Side-chain requirements of an antibody interface with a TGS domain

A protein surface that mixes leucines and prolines with charged and polar groups poses a chemical problem: a binder must cover the hydrocarbon while compensating the polar atoms for the water they lose. Such a site was examined on the TGS domain of threonine--tRNA ligase from Acidobacterium capsulatum, with an antibody Fv as the binder. All structures were computed, and each change in binding reflects a model's assessment of the interface rather than a measurement.

Target sequence: KQIQVTLPDGTVKTFPAGTTPFQVAESISPRLAQAAVVARIQTTQPAAATVTAGSEADSKTASEAAMYSAADPGAPRLVDLSTPLEEDVQLALLT

Starting Fv: VH: EVTLKESGPALVKPTQTLTLTCTFSGFSIDAYLTEVGWIRQPPGKALEWLANIDYNDTKYYNPSLKNRLTISKDTSKNQVVLTMTNMDPVDTATYYCARIKNYKYTVWGQGTMVTVSS VL: DIQMTQSPSSLSASVGDRVTITCLASEDIRKELAWYQQKPGKAPKLLIYAADKLESGVPSRFSGSGSGTDYTLTISSLQPEDFATYYCQQNYTLHDTFGGGTKVEIK

Here is the predicted structure of the unmutated complex.
Amino acid sequence: KQIQVTLPDGTVKTFPAGTTPFQVAESISPRLAQAAVVARIQTTQPAAATVTAGSEADSKTASEAAMYSAADPGAPRLVDLSTPLEEDVQLALLT
Amino acid sequence: EVTLKESGPALVKPTQTLTLTCTFSGFSIDAYLTEVGWIRQPPGKALEWLANIDYNDTKYYNPSLKNRLTISKDTSKNQVVLTMTNMDPVDTATYYCARIKNYKYTVWGQGTMVTVSS
Amino acid sequence: DIQMTQSPSSLSASVGDRVTITCLASEDIRKELAWYQQKPGKAPKLLIYAADKLESGVPSRFSGSGSGTDYTLTISSLQPEDFATYYCQQNYTLHDTFGGGTKVEIK
């Protein structure tokens, strides 16, 4: 299974599911892999972050009201560089 | 169009602290994989890397000069500042700032000559 | 840290000559190497990145090659505007390192 990783400049790269942020960094540059300390990810699919209460498909206005959600499905989160990525993500490698 | 320009004193006395400002336009220092760095070149001699500051505000210093150098950025002013303490006549050089994009020095300023002399 | 040894330190050549400049890294830098040209009184200019990729706007007579620790810049047919000093630079580690430079002079 392949996943799409979107970088901060909008570039999209394809990797096998289970690829780590460290491996993504190394594919960009060994220098970046050495400089990065943590990754910030944000999934592009709210269902991956939560069931989102299975409420309405009105997810756009719901994201502004996301303060009601116990898990904010679109919120960025920090993960170790060794964390396997199992679905499409927006990824920023933080140095 | 990307440009950078170095500013600071042309003459510094030994033991004083040098402060150099790099003012740039045409790019954001906070853009992905962007850095600004300082490189110096003594007259007739090779390029020597001094320091970089990257888009995440991470700072990288030449190990042989690490205790004398401080680099910082002010994104709102499009400026990067280098401070170098305890100047000595051997530090006489042309000082360049440059934009790094994807880890390569893509655009350089014209350089500013700094002479360290009594 | 990584040491970059550039050779020769200078050379004399005629217009039309093929010029080869070498850069030796103290350890494998995985093609994370750039070449710069500097003319007297001017700032350096990027020619080659990633060991063998030509920067936009750079004449095709410039080429780079190499891997591991050994890297080469080649000018296939030297032109009058190519008399300059050339520097290699590794960007594999967090501490950038430039070579000592190679001055290419007119014979």
């Amino acid at each position: 299974k392949q996943i799409q990783v979107t970088l901060p400049d909008g570039t999209v790269k394809t990797f096998p599911a289970g690829t780590t942020p460290f491996q993504v960094a190394e594919s960009i540059s060994p220098r970046l892999a050495q400089a990065a300390v943590v990754a910030r990810i944000q999934t592009t699919q709210p269902a991956a972050a939560t069931v989102t209460a299975g409420s309405e498909a009105d997810s756009k206005t719901a994201s502004e009201a996301a303060m009601y959600s116990a898990a904010d499905p679109g919120a960025p989160r920090l993960v170790d560089l060794s964390t396997p990525l199992e679905e499409d993500v927006q990824l920023a490698l933080l140095t | 169009e990307v440009t950078l320009k170095e500013s600071g004193p042309a003459l510094v006395k030994p033991t004083q602290t040098l402060t150099l400002t790099c003012t740039f336009s045409g790019f954001s220092i906070d853009a992905y994989l962007t850095e600004v760095g300082w490189i110096r070149q003594p007259p007739g001699k090779a390029l020597e890397w001094l320091a970089n500051i990257d888009y995440n505000d991470t700072k990288y210093y030449n190990p042989s000069l690490k205790n004398r150098l401080t680099i910082s950025k002010d994104t709102s002013k499009n400026q990067v500042v280098l401070t170098m303490t305890n100047m000595d006549p051997v530090d006489t050089a042309t000082y360049y700032c440059a934009r790094i994009k994807n880890y390569k020095y893509t655009v350089w300023g014209q350089g500013t000559m700094v002479t360290v002399s009594s | 840290d990584i040491q970059m040894t550039q050779s020769p330190s200078s050379l004399s050549a005629s217009v039309g000559d093929r010029v080869t400049i070498t850069c030796l890294a103290s350890e494998d830098i995985r093609k994370e190497l750039a070449w710069y040209q500097q003319k007297p009184g001017k700032a350096p200019k990027l020619l080659i990145y990633a060991a063998d990729k030509l920067e936009s706007g750079v004449p095709s007579r410039f080429s780079g090659s190499g891997s591991g620790t050994d890297y080469t810049l080649t000018i296939s047919s030297l032109q009058p505007e190519d008399f300059a000093t050339y520097y290699c630079q590794q960007n594999y580690t967090l501490h950038d390192t430039f070579g000592g430079g190679t001055k290419v002079e007119i014979k």

Heavy- and light-chain residues are prefixed H: and L: and numbered sequentially along each chain; target residues have no prefix. Initially, H:Tyr103 lay against Ser29, Arg31 and Leu32, while L:Asp96 and L:Arg30 formed salt bridges with the helical residues Arg31 and Glu26, respectively. CDR-H2 hydrogen-bonded to Leu93 and Thr95. Each variant was built on and compared with the best design so far, termed the incumbent.

The combination of H:Y103I, L:R30Y and L:E32A was predicted to impair binding. H:Ile103 and L:Ala32 kept their predecessors' packing partners, but L:Tyr30 in CDR-L1 gave up the Glu26 salt bridge and only grazed Pro30. Losing that charge pair may have contributed, although the mutations were not separated.

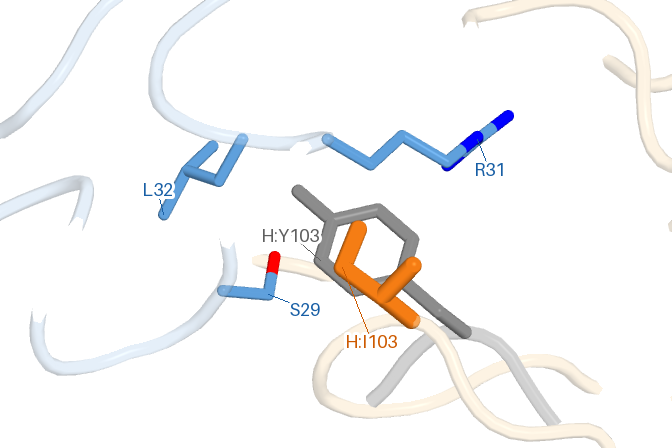
H:Y103I is shown with the old side chain in gray, the new one in orange, and target residues Ser29, Arg31 and Leu32 in blue. Here and below, any dashes link polar atoms that lie close in one sampled model; the discussion ignores those that don't recur across predictions.

With H:I29L, L:N91T and L:T93G, predicted affinity was essentially unchanged, and the starting design was retained. Neither residue at H:29 engaged the target steadily, and L:91 remained at the fringe of Arg31. L:Gly93 preserved the hydrogen bond to Arg31, which used the binder's backbone and so needed no side chain.

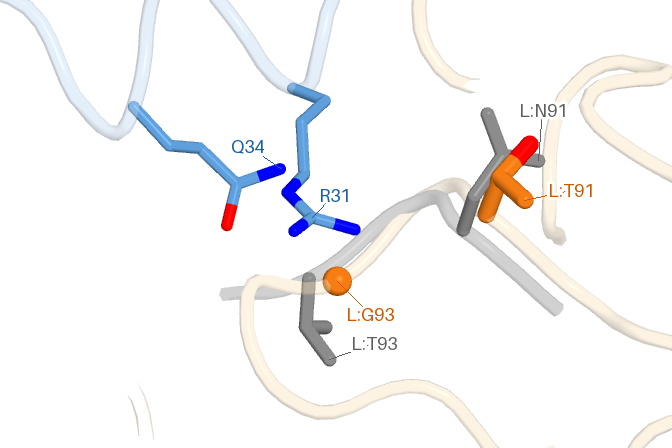
L:T93G and L:N91T are shown with Arg31 and Gln34.

When L:T93Q was introduced alone, the modelled interface deteriorated. Threonine had supplied that backbone bond from CDR-L3, but the glutamine variant could not be placed reliably on the target, so contacts offered no explanation.

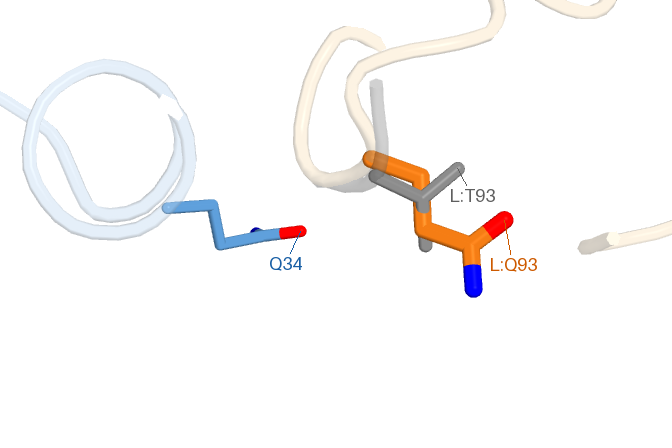
L:T93Q is shown with Gln34.

H:Y103F, in CDR-H3, gave a predicted gain and became the incumbent. The ring still rested on Ser29, Arg31 and Leu32, and H:Asn56 acquired a hydrogen bond to the Thr95 backbone. The tyrosine hydroxyl thus appeared dispensable, and its removal may have eased burial of the ring.

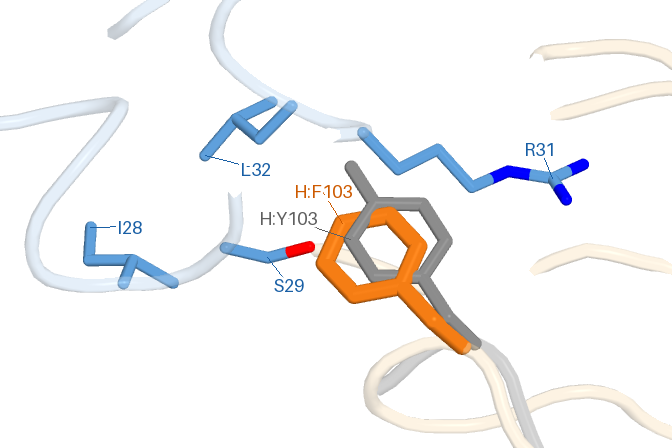
H:Y103F is shown with Ile28, Ser29, Arg31 and Leu32.

The predicted effect of H:D54Q, L:R30F and L:L94E was negative. H:Gln54 lost the aspartate's hydrogen bond to Thr95, and L:Phe30 kept contact with Pro30 but could not pair with Glu26. L:Glu94 put a charge where leucine had covered Gln34 and Ala35, and merely brushed Arg31 and Gln34. The Fv also shifted on the target, further obscuring individual contributions.

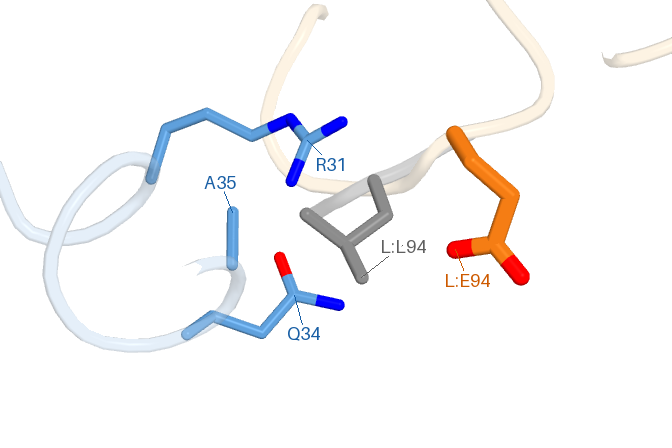
L:L94E is shown with Arg31, Gln34 and Ala35.

Combining H:I29L, H:F103Y and L:N91T was predicted to be roughly neutral, so the incumbent stood. H:Leu29 made no stable contact, and H:Tyr103 kept the ring's partners. New hydrogen bonds, including one from the L:Thr91 backbone to Arg31, may have offset the loss of bonds to Thr95 and of the incumbent's salt bridge between H:Glu35 and Arg31.

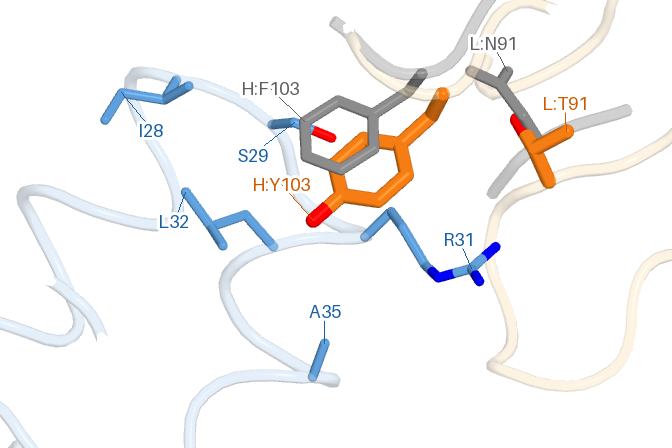
H:F103Y and L:N91T are shown with Ile28, Ser29, Arg31, Leu32 and Ala35.

On its own, L:N91T produced a predicted loss. Both residues scarcely reached Arg31, but elsewhere CDR-H2 lost some contact with Thr95, and L:Leu94 withdrew from Gln34. Since the mutation had been tolerated in combinations, its cost appeared indirect and dependent on context.

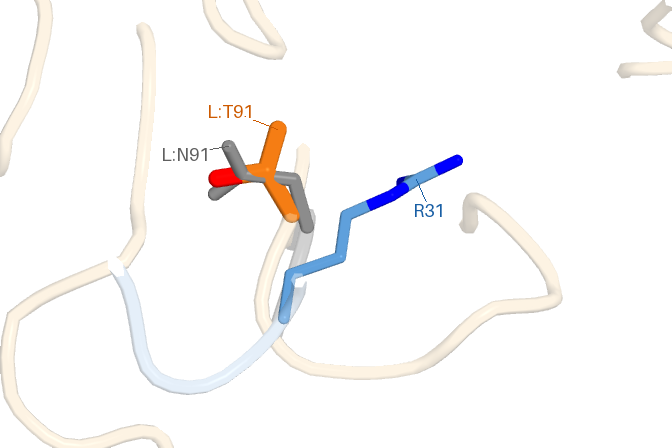
L:N91T is shown with Arg31.

H:N52D left predicted affinity about where it was and was not adopted. The aspartate turned a glancing CDR-H2 contact with Arg31 into a salt bridge. The cost of desolvating the carboxylate may have cancelled its attraction to an arginine that already had acidic partners.

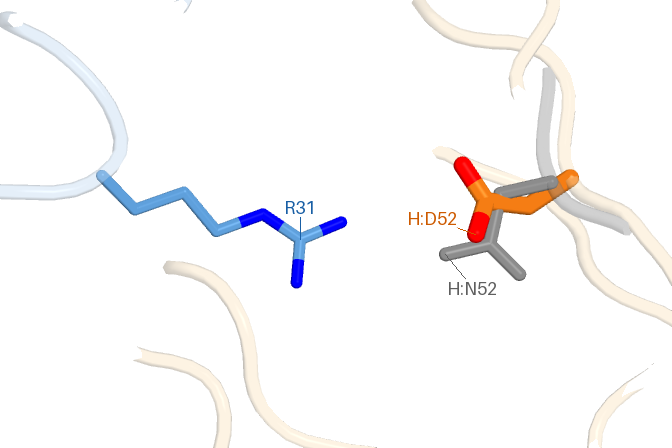
H:N52D is shown with Arg31.

After L:Y92L in CDR-L3, predicted affinity decreased. Leucine still met Pro30, but the backbone hydrogen bond to Gln34 disappeared, as did some heavy-chain bonds to Arg31 and Thr95. New light-chain bonds to Arg31 evidently did not compensate, suggesting that the tyrosine helped seat the Fv.

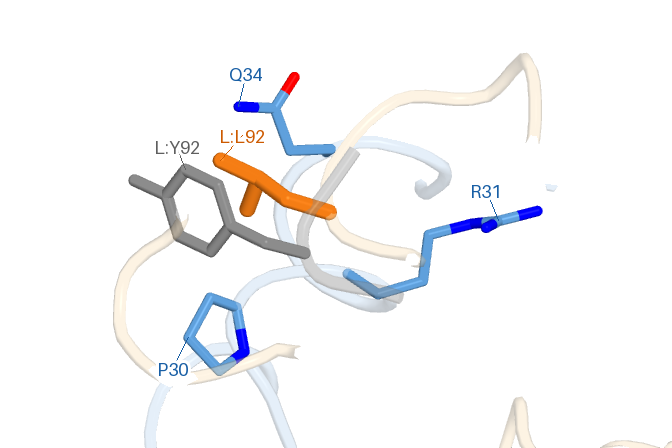
L:Y92L is shown with Pro30, Arg31 and Gln34.

Together, H:Y55W, H:N102K and H:F103Y yielded a large predicted gain, and all were carried forward. H:Trp55 exchanged a hydrogen bond to the Leu93 backbone for packing against Leu32 and Thr95, a role suited to the broad indole. H:Lys102 reached Ile28, whereas asparagine had made no lasting contact. H:Tyr103 kept the same neighbours, and the H:Glu35 salt bridge was lost. Greater nonpolar burial was a plausible cause, but this variant could not apportion the credit.

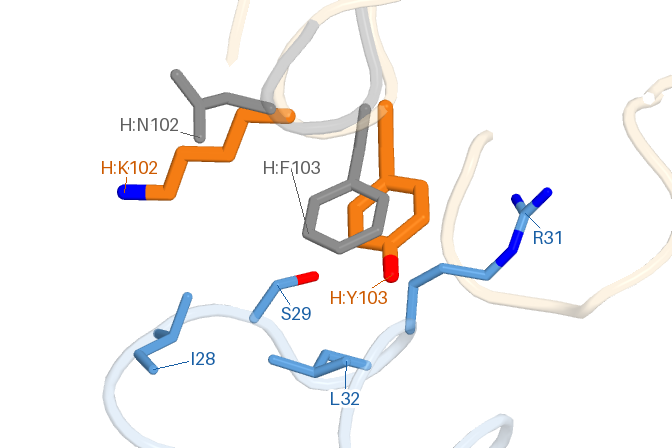
H:F103Y and H:N102K are shown with Ile28, Ser29, Arg31 and Leu32.

With H:Y103G, L:K31D and L:N91D, the modelled interface deteriorated sharply. Glycine reduced the ring's packing to a marginal contact with Arg31, and L:Asp91 lost the backbone bond to Arg31 that asparagine made in this incumbent. L:31 had no steady target partner before or after, but its neighbour L:Arg30 parted from Glu26 and Pro30. The space vacated by the ring probably contributed.

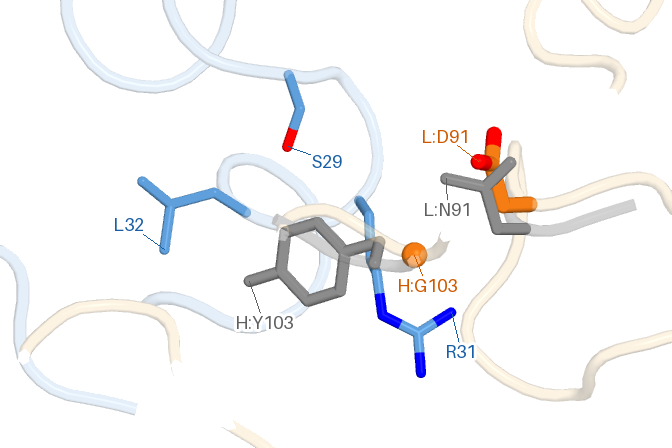
H:Y103G and L:N91D are shown with Ser29, Arg31 and Leu32.

The variant carrying H:Y32F, H:N56E and H:I100L was predicted to improve binding and replaced the incumbent. In CDR-H1, tyrosine had lain on Pro8 and Asp9, whereas phenylalanine settled among Leu7, Pro8, Ile28 and Leu32, a nonpolar cluster suited to a ring without a hydroxyl. H:Glu56 surrendered the asparagine's hydrogen bond to Thr95, and H:Leu100 came just within reach of Arg31. The new ring contacts offered a possible explanation, though no mutation was tested alone.

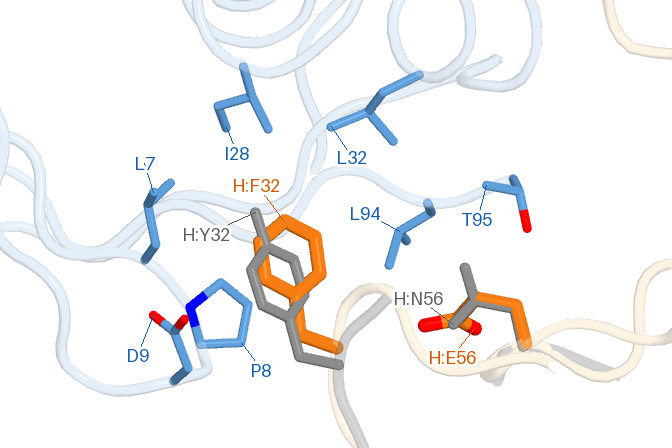
H:Y32F and H:N56E are shown with Leu7, Pro8, Asp9, Ile28, Leu32, Leu94 and Thr95.

The reversion H:K102N caused a large predicted loss. Lysine had both lain against Ile28 and hydrogen-bonded to its backbone, while the shorter asparagine only skimmed Ile28 and Ser29. H:Phe32 also lost Leu7 and Leu32. This single mutation isolated the lysine's importance, which probably arose from a long aliphatic stem ending in a hydrogen-bond donor.

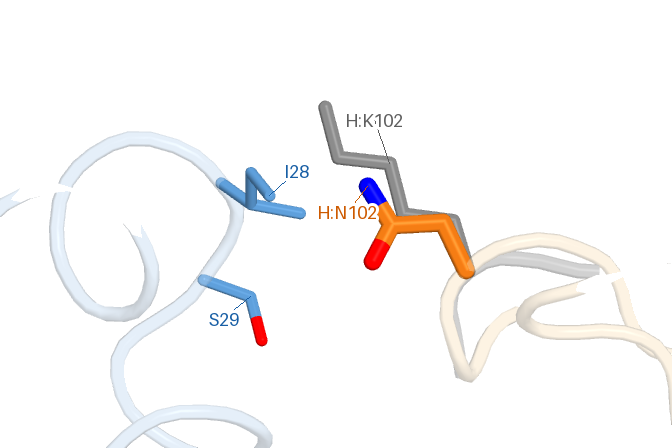
H:K102N is shown with Ile28 and Ser29.

H:Y103G, combined with L:N91S and L:T93S, decreased predicted affinity. Both serines bonded to Arg31 through their backbones, but glycine again forfeited the ring's packing, and H:Lys102 no longer packed against Ile28. Contacts gained elsewhere, including the H:Glu35 salt bridge, were apparently insufficient.

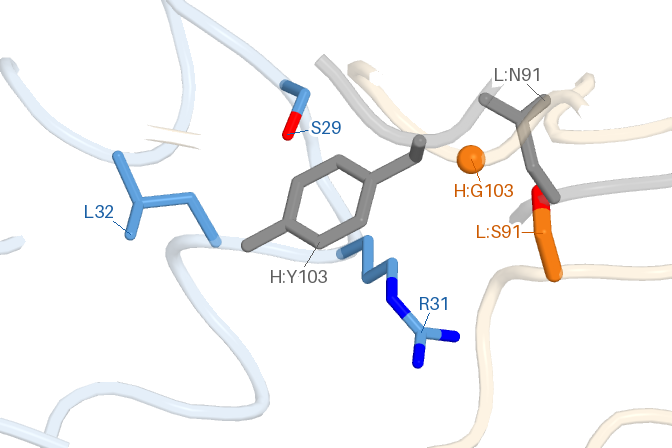
H:Y103G and L:N91S are shown with Ser29, Arg31 and Leu32.

The best design overall therefore differed from the start by H:Y32F, H:Y55W, H:N56E, H:I100L and H:N102K. Its interface was modelled with confidence and represented a large predicted gain over the starting Fv.

Final Fv: VH: EVTLKESGPALVKPTQTLTLTCTFSGFSIDAFLTEVGWIRQPPGKALEWLANIDWEDTKYYNPSLKNRLTISKDTSKNQVVLTMTNMDPVDTATYYCARLKKYKYTVWGQGTMVTVSS VL: DIQMTQSPSSLSASVGDRVTITCLASEDIRKELAWYQQKPGKAPKLLIYAADKLESGVPSRFSGSGSGTDYTLTISSLQPEDFATYYCQQNYTLHDTFGGGTKVEIK

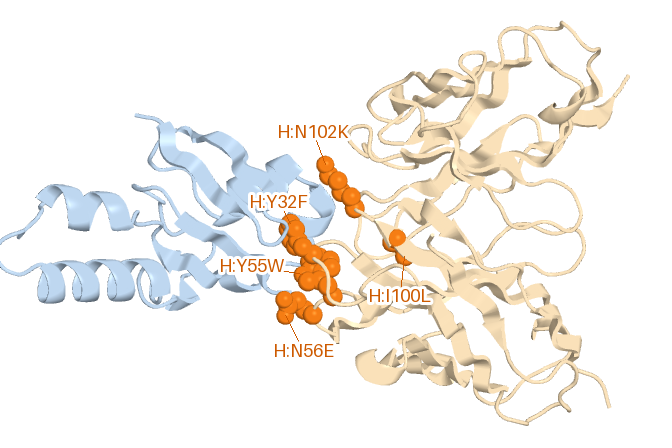
The final complex is shown with the target in pale blue, the binder in pale orange, and side chains differing from the start as orange spheres.

Taken together, the predictions favored covering the nonpolar surface around Ile28 and Leu32 while satisfying nearby polar groups. The clearest preferences were lysine at H:102, reaching the Ile28 backbone, and an aromatic ring at H:103, where phenylalanine did better in isolation although tyrosine served in the best design. Phenylalanine at H:32 and tryptophan at H:55 extended the packing, but were supported only in combinations. Tyrosine was preferred to leucine at L:92, against Pro30. The best design also retained L:Arg30 and L:Asp96 opposite Glu26 and Arg31, L:Leu94 over Gln34 and Ala35, and the polar H:Asp54 and H:Thr58 at Thr95. The predictions disfavored asparagine at H:102, glutamine at L:93, an isolated threonine substitution at L:91, and combinations that removed the H:103 ring or the Glu26 salt bridge. An additional acid at H:52, facing Arg31, brought no predicted benefit.